# Minibinder design against the Pseudomonas K(+)/H(+) antiporter NhaP2

Target sequence (possibly a single domain of NhaP2): MFSQAPQRGLDLRFFGDFVLEGDAQLGAVSALYGLKLEGIDPDMPLSRFITQKVGGAPVVGDQVEWNNTIWTVAVMDGNKIGKVGVRFPEGSRPGPGLFL

Starting binder sequence: SPFLSAIEKVLEALLAELERTMDPDDFKIYARIIRRNLQVVRGLAQANPSKAVVDVFRGYLRILHDNLVSFHGNTPALEELKRVLDSN

All structures and effects reported here come from computational prediction rather than measurement.

## 1. R36→T/I63→Y

R36→T/I63→Y likely leaves the binder neither tighter nor looser in prediction than its parent sequence, the best design so far. In helix 2, R36 forms a salt bridge with target D17 and hydrogen bonds to target P89 and S92, whereas threonine only touches target F18. In helix 3, Y63 exchanges target E21 for L10. Several contacts with target R13 also disappear, and the structures do not explain why these losses are tolerated.

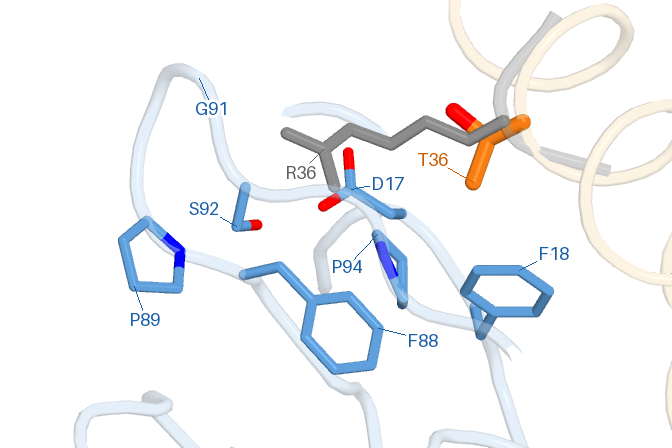
Binder R36→T near target D17, F18 and S92, with the old side chain gray, the new one orange and target residues blue. In every panel, a dashed line is a polar contact in that particular model; the text counts only contacts that most of the models share.

## 2. V56→E/I63→K

With V56→E/I63→K, predicted association deteriorates sharply. Binder V56 rests against target A24 and L32, and I63 against target V19, E21 and K83. The candidate has no reliable docked structure. A carboxylate in the nonpolar site at 56 is a plausible cause, although lysine near target K83 may contribute.

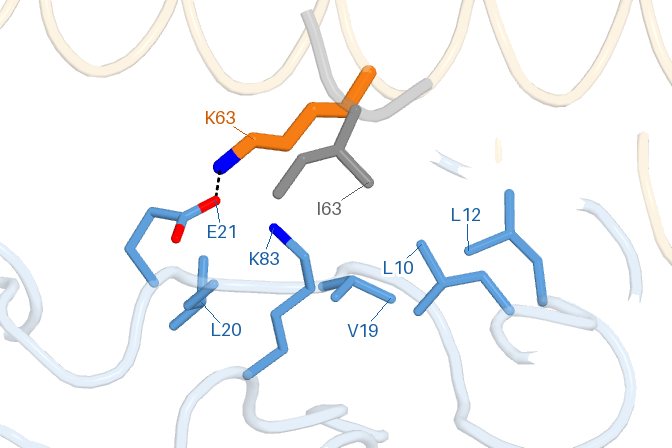
Binder I63→K near target V19, E21 and K83.

## 3. D26→M/I63→T

D26→M/I63→T is flagged as a possible no-op for computed affinity. Methionine still touches target R13 but gives up the salt bridge. T63 retains target V19 and donates or accepts a hydrogen bond at target K83, which may suit this partly polar site. The parent sequence stands.

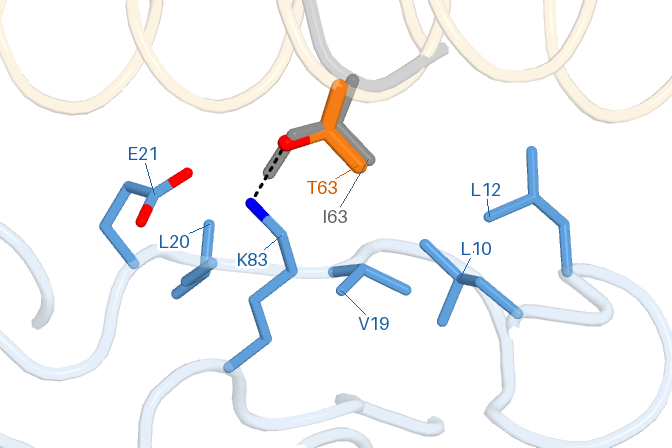
Binder I63→T near target V19 and K83.

## 4. L44→Y

L44→Y likely leaves predicted binding unchanged and is not retained. Like leucine, this helix 2 tyrosine lies against target L32 and P96, and it adds hydrogen bonds to the backbone of target A31 and L32. Losses elsewhere, including binder V40's contact with target L32, may offset them.

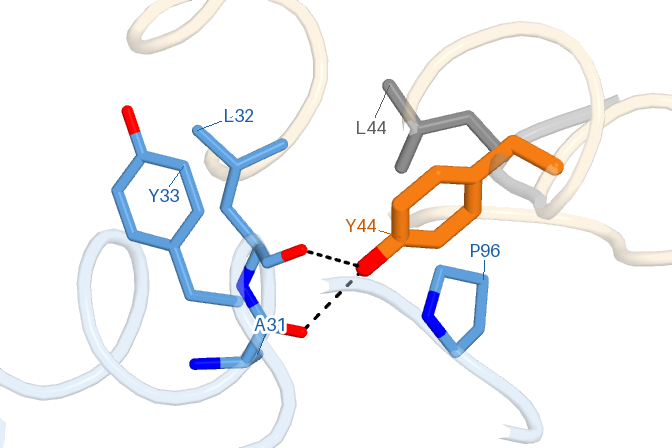
Binder L44→Y near target A31, L32 and P96.

## 5. R36→K/N37→W

With R36→K/N37→W, modelled association weakens greatly. The parent sequence uses R36 at target D17 and N37 against target F18, but the candidate cannot be placed with confidence. Lysine preserves the charge, and threonine was tolerated at 36, so crowding by tryptophan is the likelier, though unproven, cause.

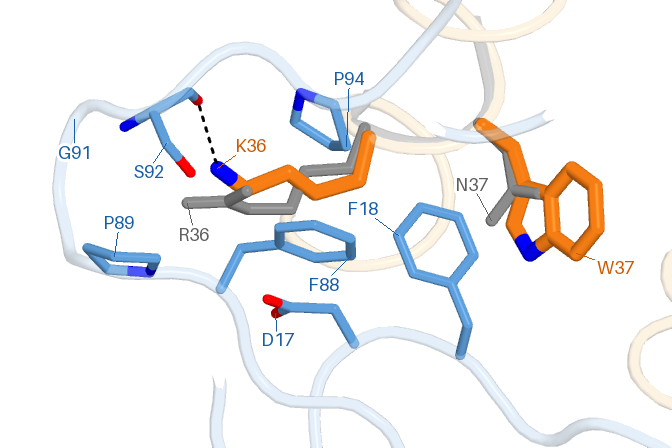
Binder R36→K/N37→W near target D17, F18 and P94.

## 6. R36→M/V53→L

The flag on R36→M/V53→L is little change in predicted affinity, and the parent sequence remains. M36 loses arginine's polar bonds but stays against target D17, F18 and P94 and reaches F88. In helix 3, L53 adds target A31 to A28 and L32. Nonpolar contact may compensate for the missing salt bridge.

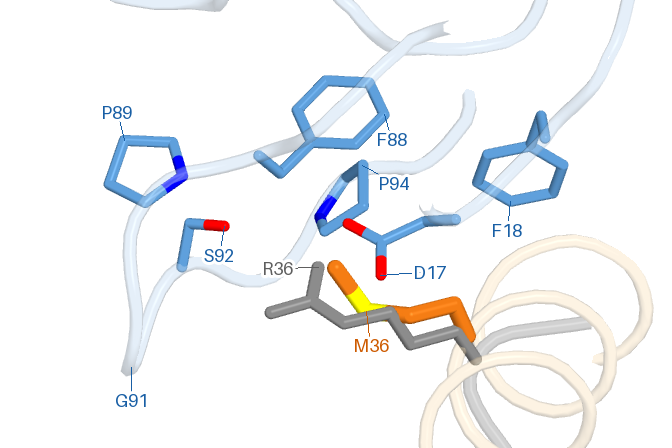
Binder R36→M near target D17, F18, F88 and P94.

## 7. I29→D/V53→F

I29→D/V53→F is predicted to make a looser binder. D29 adds a salt bridge to isoleucine's contact with target R13. F53 reaches target A31 and L100 but leaves L32, which both valine and leucine touch. The ring may fit this site poorly, although the replacements are not tested separately.

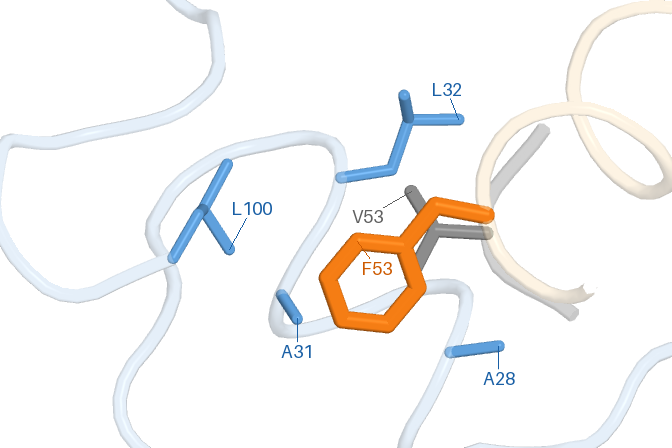
Binder V53→F near target A28, A31, L32 and L100.

## 8. V56→A

With V56→A, computed association deteriorates. No dependable complex is obtained, but alanine presumably falls short of filling the space valine occupies against target A24 and L32. Together with candidate 2, this suggests that position 56 needs nonpolar bulk.

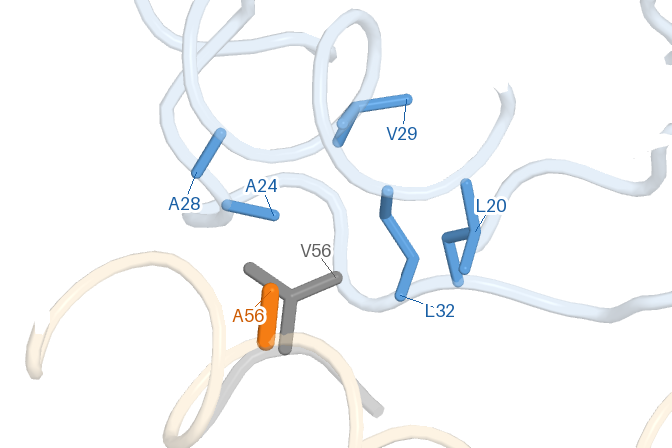
Binder V56→A near target A24, A28 and L32.

## 9. N37→E/L44→D

N37→E/L44→D is flagged for a large predicted loss of affinity. The binding mode becomes uncertain. Carboxylates replace side chains that face target F18, L32 and P96, and stripping water from charges at these nonpolar surfaces is probably costly. Either replacement could be responsible.

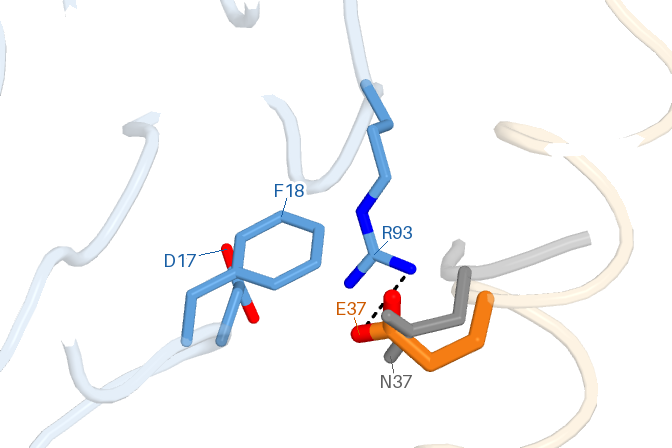
Binder N37→E near target D17, F18 and R93.

## 10. G43→A

G43→A likely makes a tighter binder in the model and is carried into the parent sequence. Glycine only grazes target P96, whereas alanine's methyl group sits against it. Alanine may also stabilize helix 2. The predicted gain comes even though binder R36 loses its hydrogen bonds to target P89 and S92.

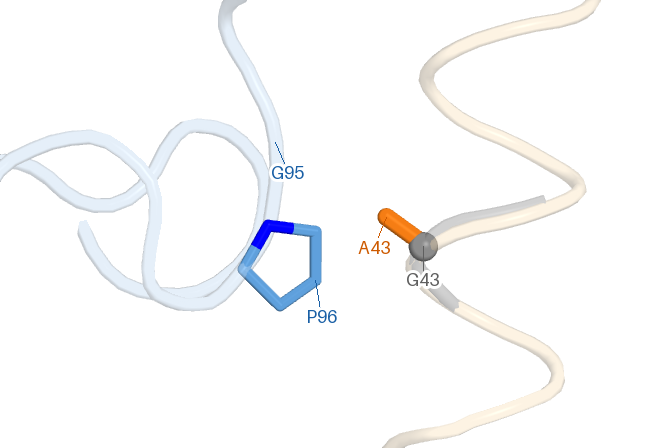
Binder G43→A near target G95 and P96.

## 11. Y30→W

With Y30→W, predicted association seems to hold, and the replacement is not kept. Tyrosine at this helix 2 position scarcely reaches target L12, while the larger indole contacts both L12 and R13. Binder L64 and N67 also gain interactions with target L12. The contacts do not explain the absence of a benefit.

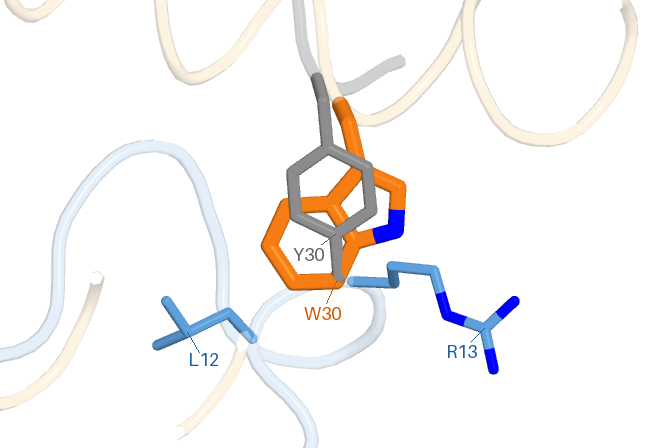
Binder Y30→W near target L12 and R13.

## 12. D26→W/L44→F

D26→W/L44→F is flagged for a possible loss of computed affinity. W26 touches target R13 without the salt bridge, and F44 keeps target L32 but loses P96. Binder Q39 also loses its hydrogen bond to the target P94 backbone. Because the tolerated M26 lacks the salt bridge and the tolerated Y44 retains P96, a weaker hold on that loop is a plausible explanation.

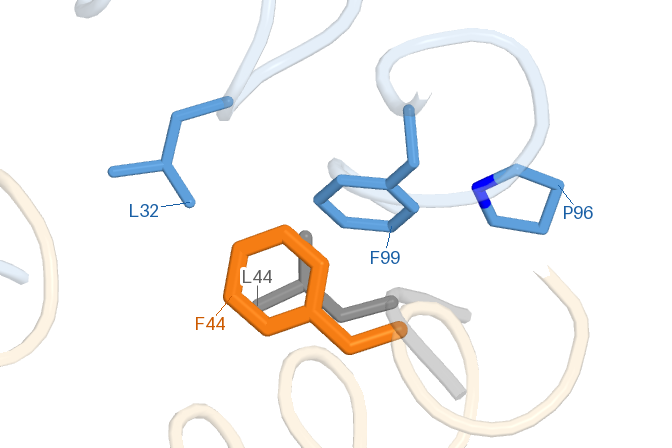
Binder L44→F near target L32, P96 and F99.

## 13. Q39→H

Q39→H likely changes predicted binding little, so glutamine stays. Q39, in helix 2, forms hydrogen bonds to the backbone of target R93 and P94. Histidine bonds only to R93, while binder R36 recovers its bond to the target P89 backbone. These changes may balance.

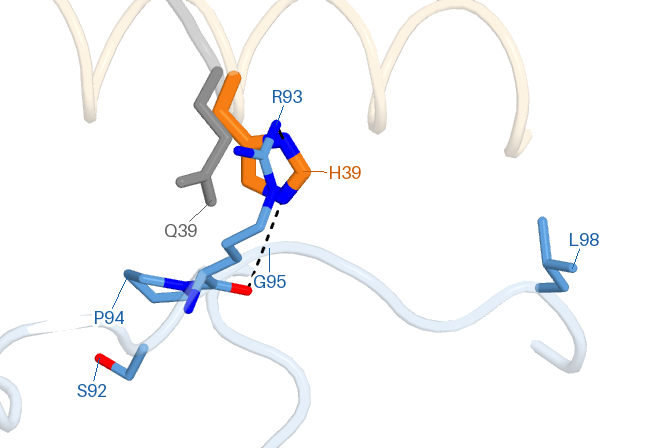
Binder Q39→H near target R93 and P94.

## 14. A16→E/N67→D

With A16→E/N67→D, modelled association appears to hold, and neither replacement is adopted here. Position 16, in helix 1, has no persistent target contact with either residue. In helix 3, D67 stays against target L12 but loses asparagine's hydrogen bond to the target L10 backbone, which appears dispensable.

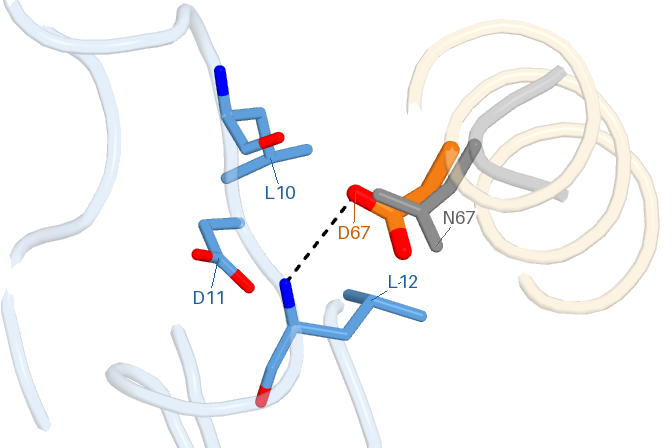
Binder N67→D near target L10, D11 and L12.

## 15. A13→E/F71→I

A13→E/F71→I is flagged for a possible gain in predicted affinity, and both replacements enter the parent sequence. Neither position, in helices 1 and 3 respectively, contacts the target consistently before or after. Elsewhere, binder Y30 settles against target L12 and R13, and binder R32 forms a salt bridge with target E90. The effect may be indirect and cannot be assigned to either replacement.

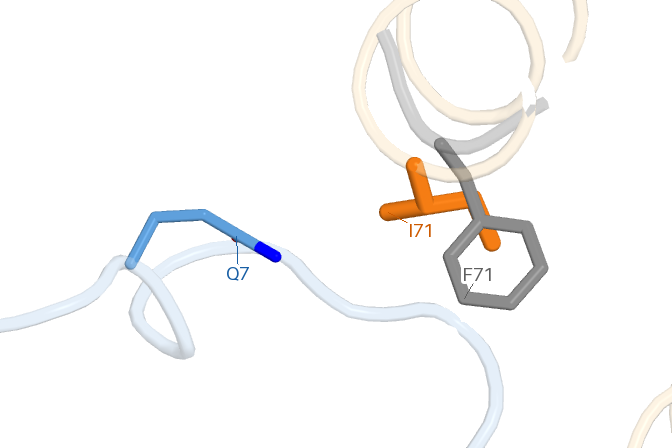
Binder F71→I near target Q7.

## 16. Y60→S/N67→D

Y60→S/N67→D is predicted to make a much tighter binder, and both replacements are kept. In helix 3, Y60 lies against target F18 and V19 and bonds to the D17 backbone. Serine instead forms a hydrogen bond to the target V19 backbone, and binder I63 gains target L20. The smaller side chain may let the helix sit closer to this strand.

D67 again loses the bond to target L10 and now lies near the like charge of target D11. Its presence in the neutral candidate 14 points to serine as the main contributor, although no candidate isolates it.

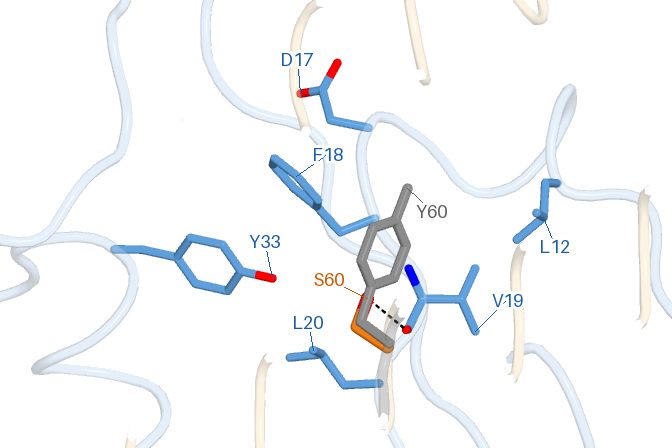
Binder Y60→S near target D17, F18 and V19.

## Final design and interface requirements

The best design combines A13→E/G43→A/Y60→S/N67→D/F71→I. It has a confidently modelled interface and is predicted to bind far better than the starting design.

Final binder sequence: SPFLSAIEKVLEELLAELERTMDPDDFKIYARIIRRNLQVVRALAQANPSKAVVDVFRGSLRILHDDLVSIHGNTPALEELKRVLDSN

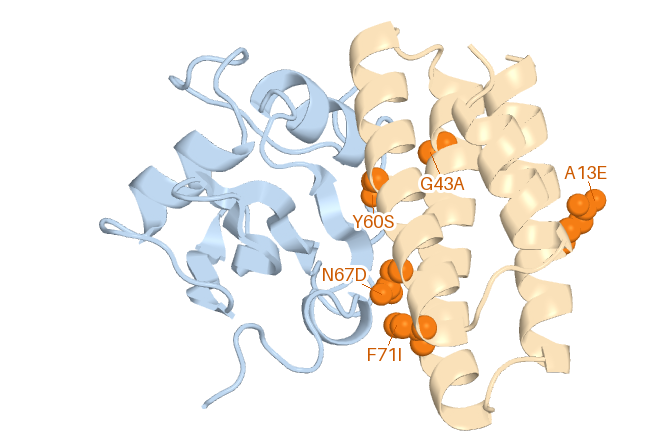
The final complex, with the target pale blue, the binder pale orange and side chains that differ from the start as orange spheres.

The predictions favor a nonpolar core built from binder helices 2 and 3. Binder V53, V56, F57 and L44 surround target L32, while N37 and V40 cover target F18, and A43, L44 and A47 meet target P96. They favor valine at 56, a moderate aliphatic residue at 53, alanine over glycine at 43, and a residue at 44 that reaches both target L32 and P96. At 60, a small hydroxyl side chain able to bond to the target V19 backbone accompanies the largest predicted gain.

The polar rim is more permissive. Binder D26 pairs with target R13, and R32 and R36 with target D17, yet positions 26, 36, 39 and 63 each accept other residues, and extra contacts do not reliably help. The predictions argue against alanine at 56 and, on evidence from paired replacements, against acidic residues at 37, 44 or 56, tryptophan at 37 and phenylalanine at 44 or 53.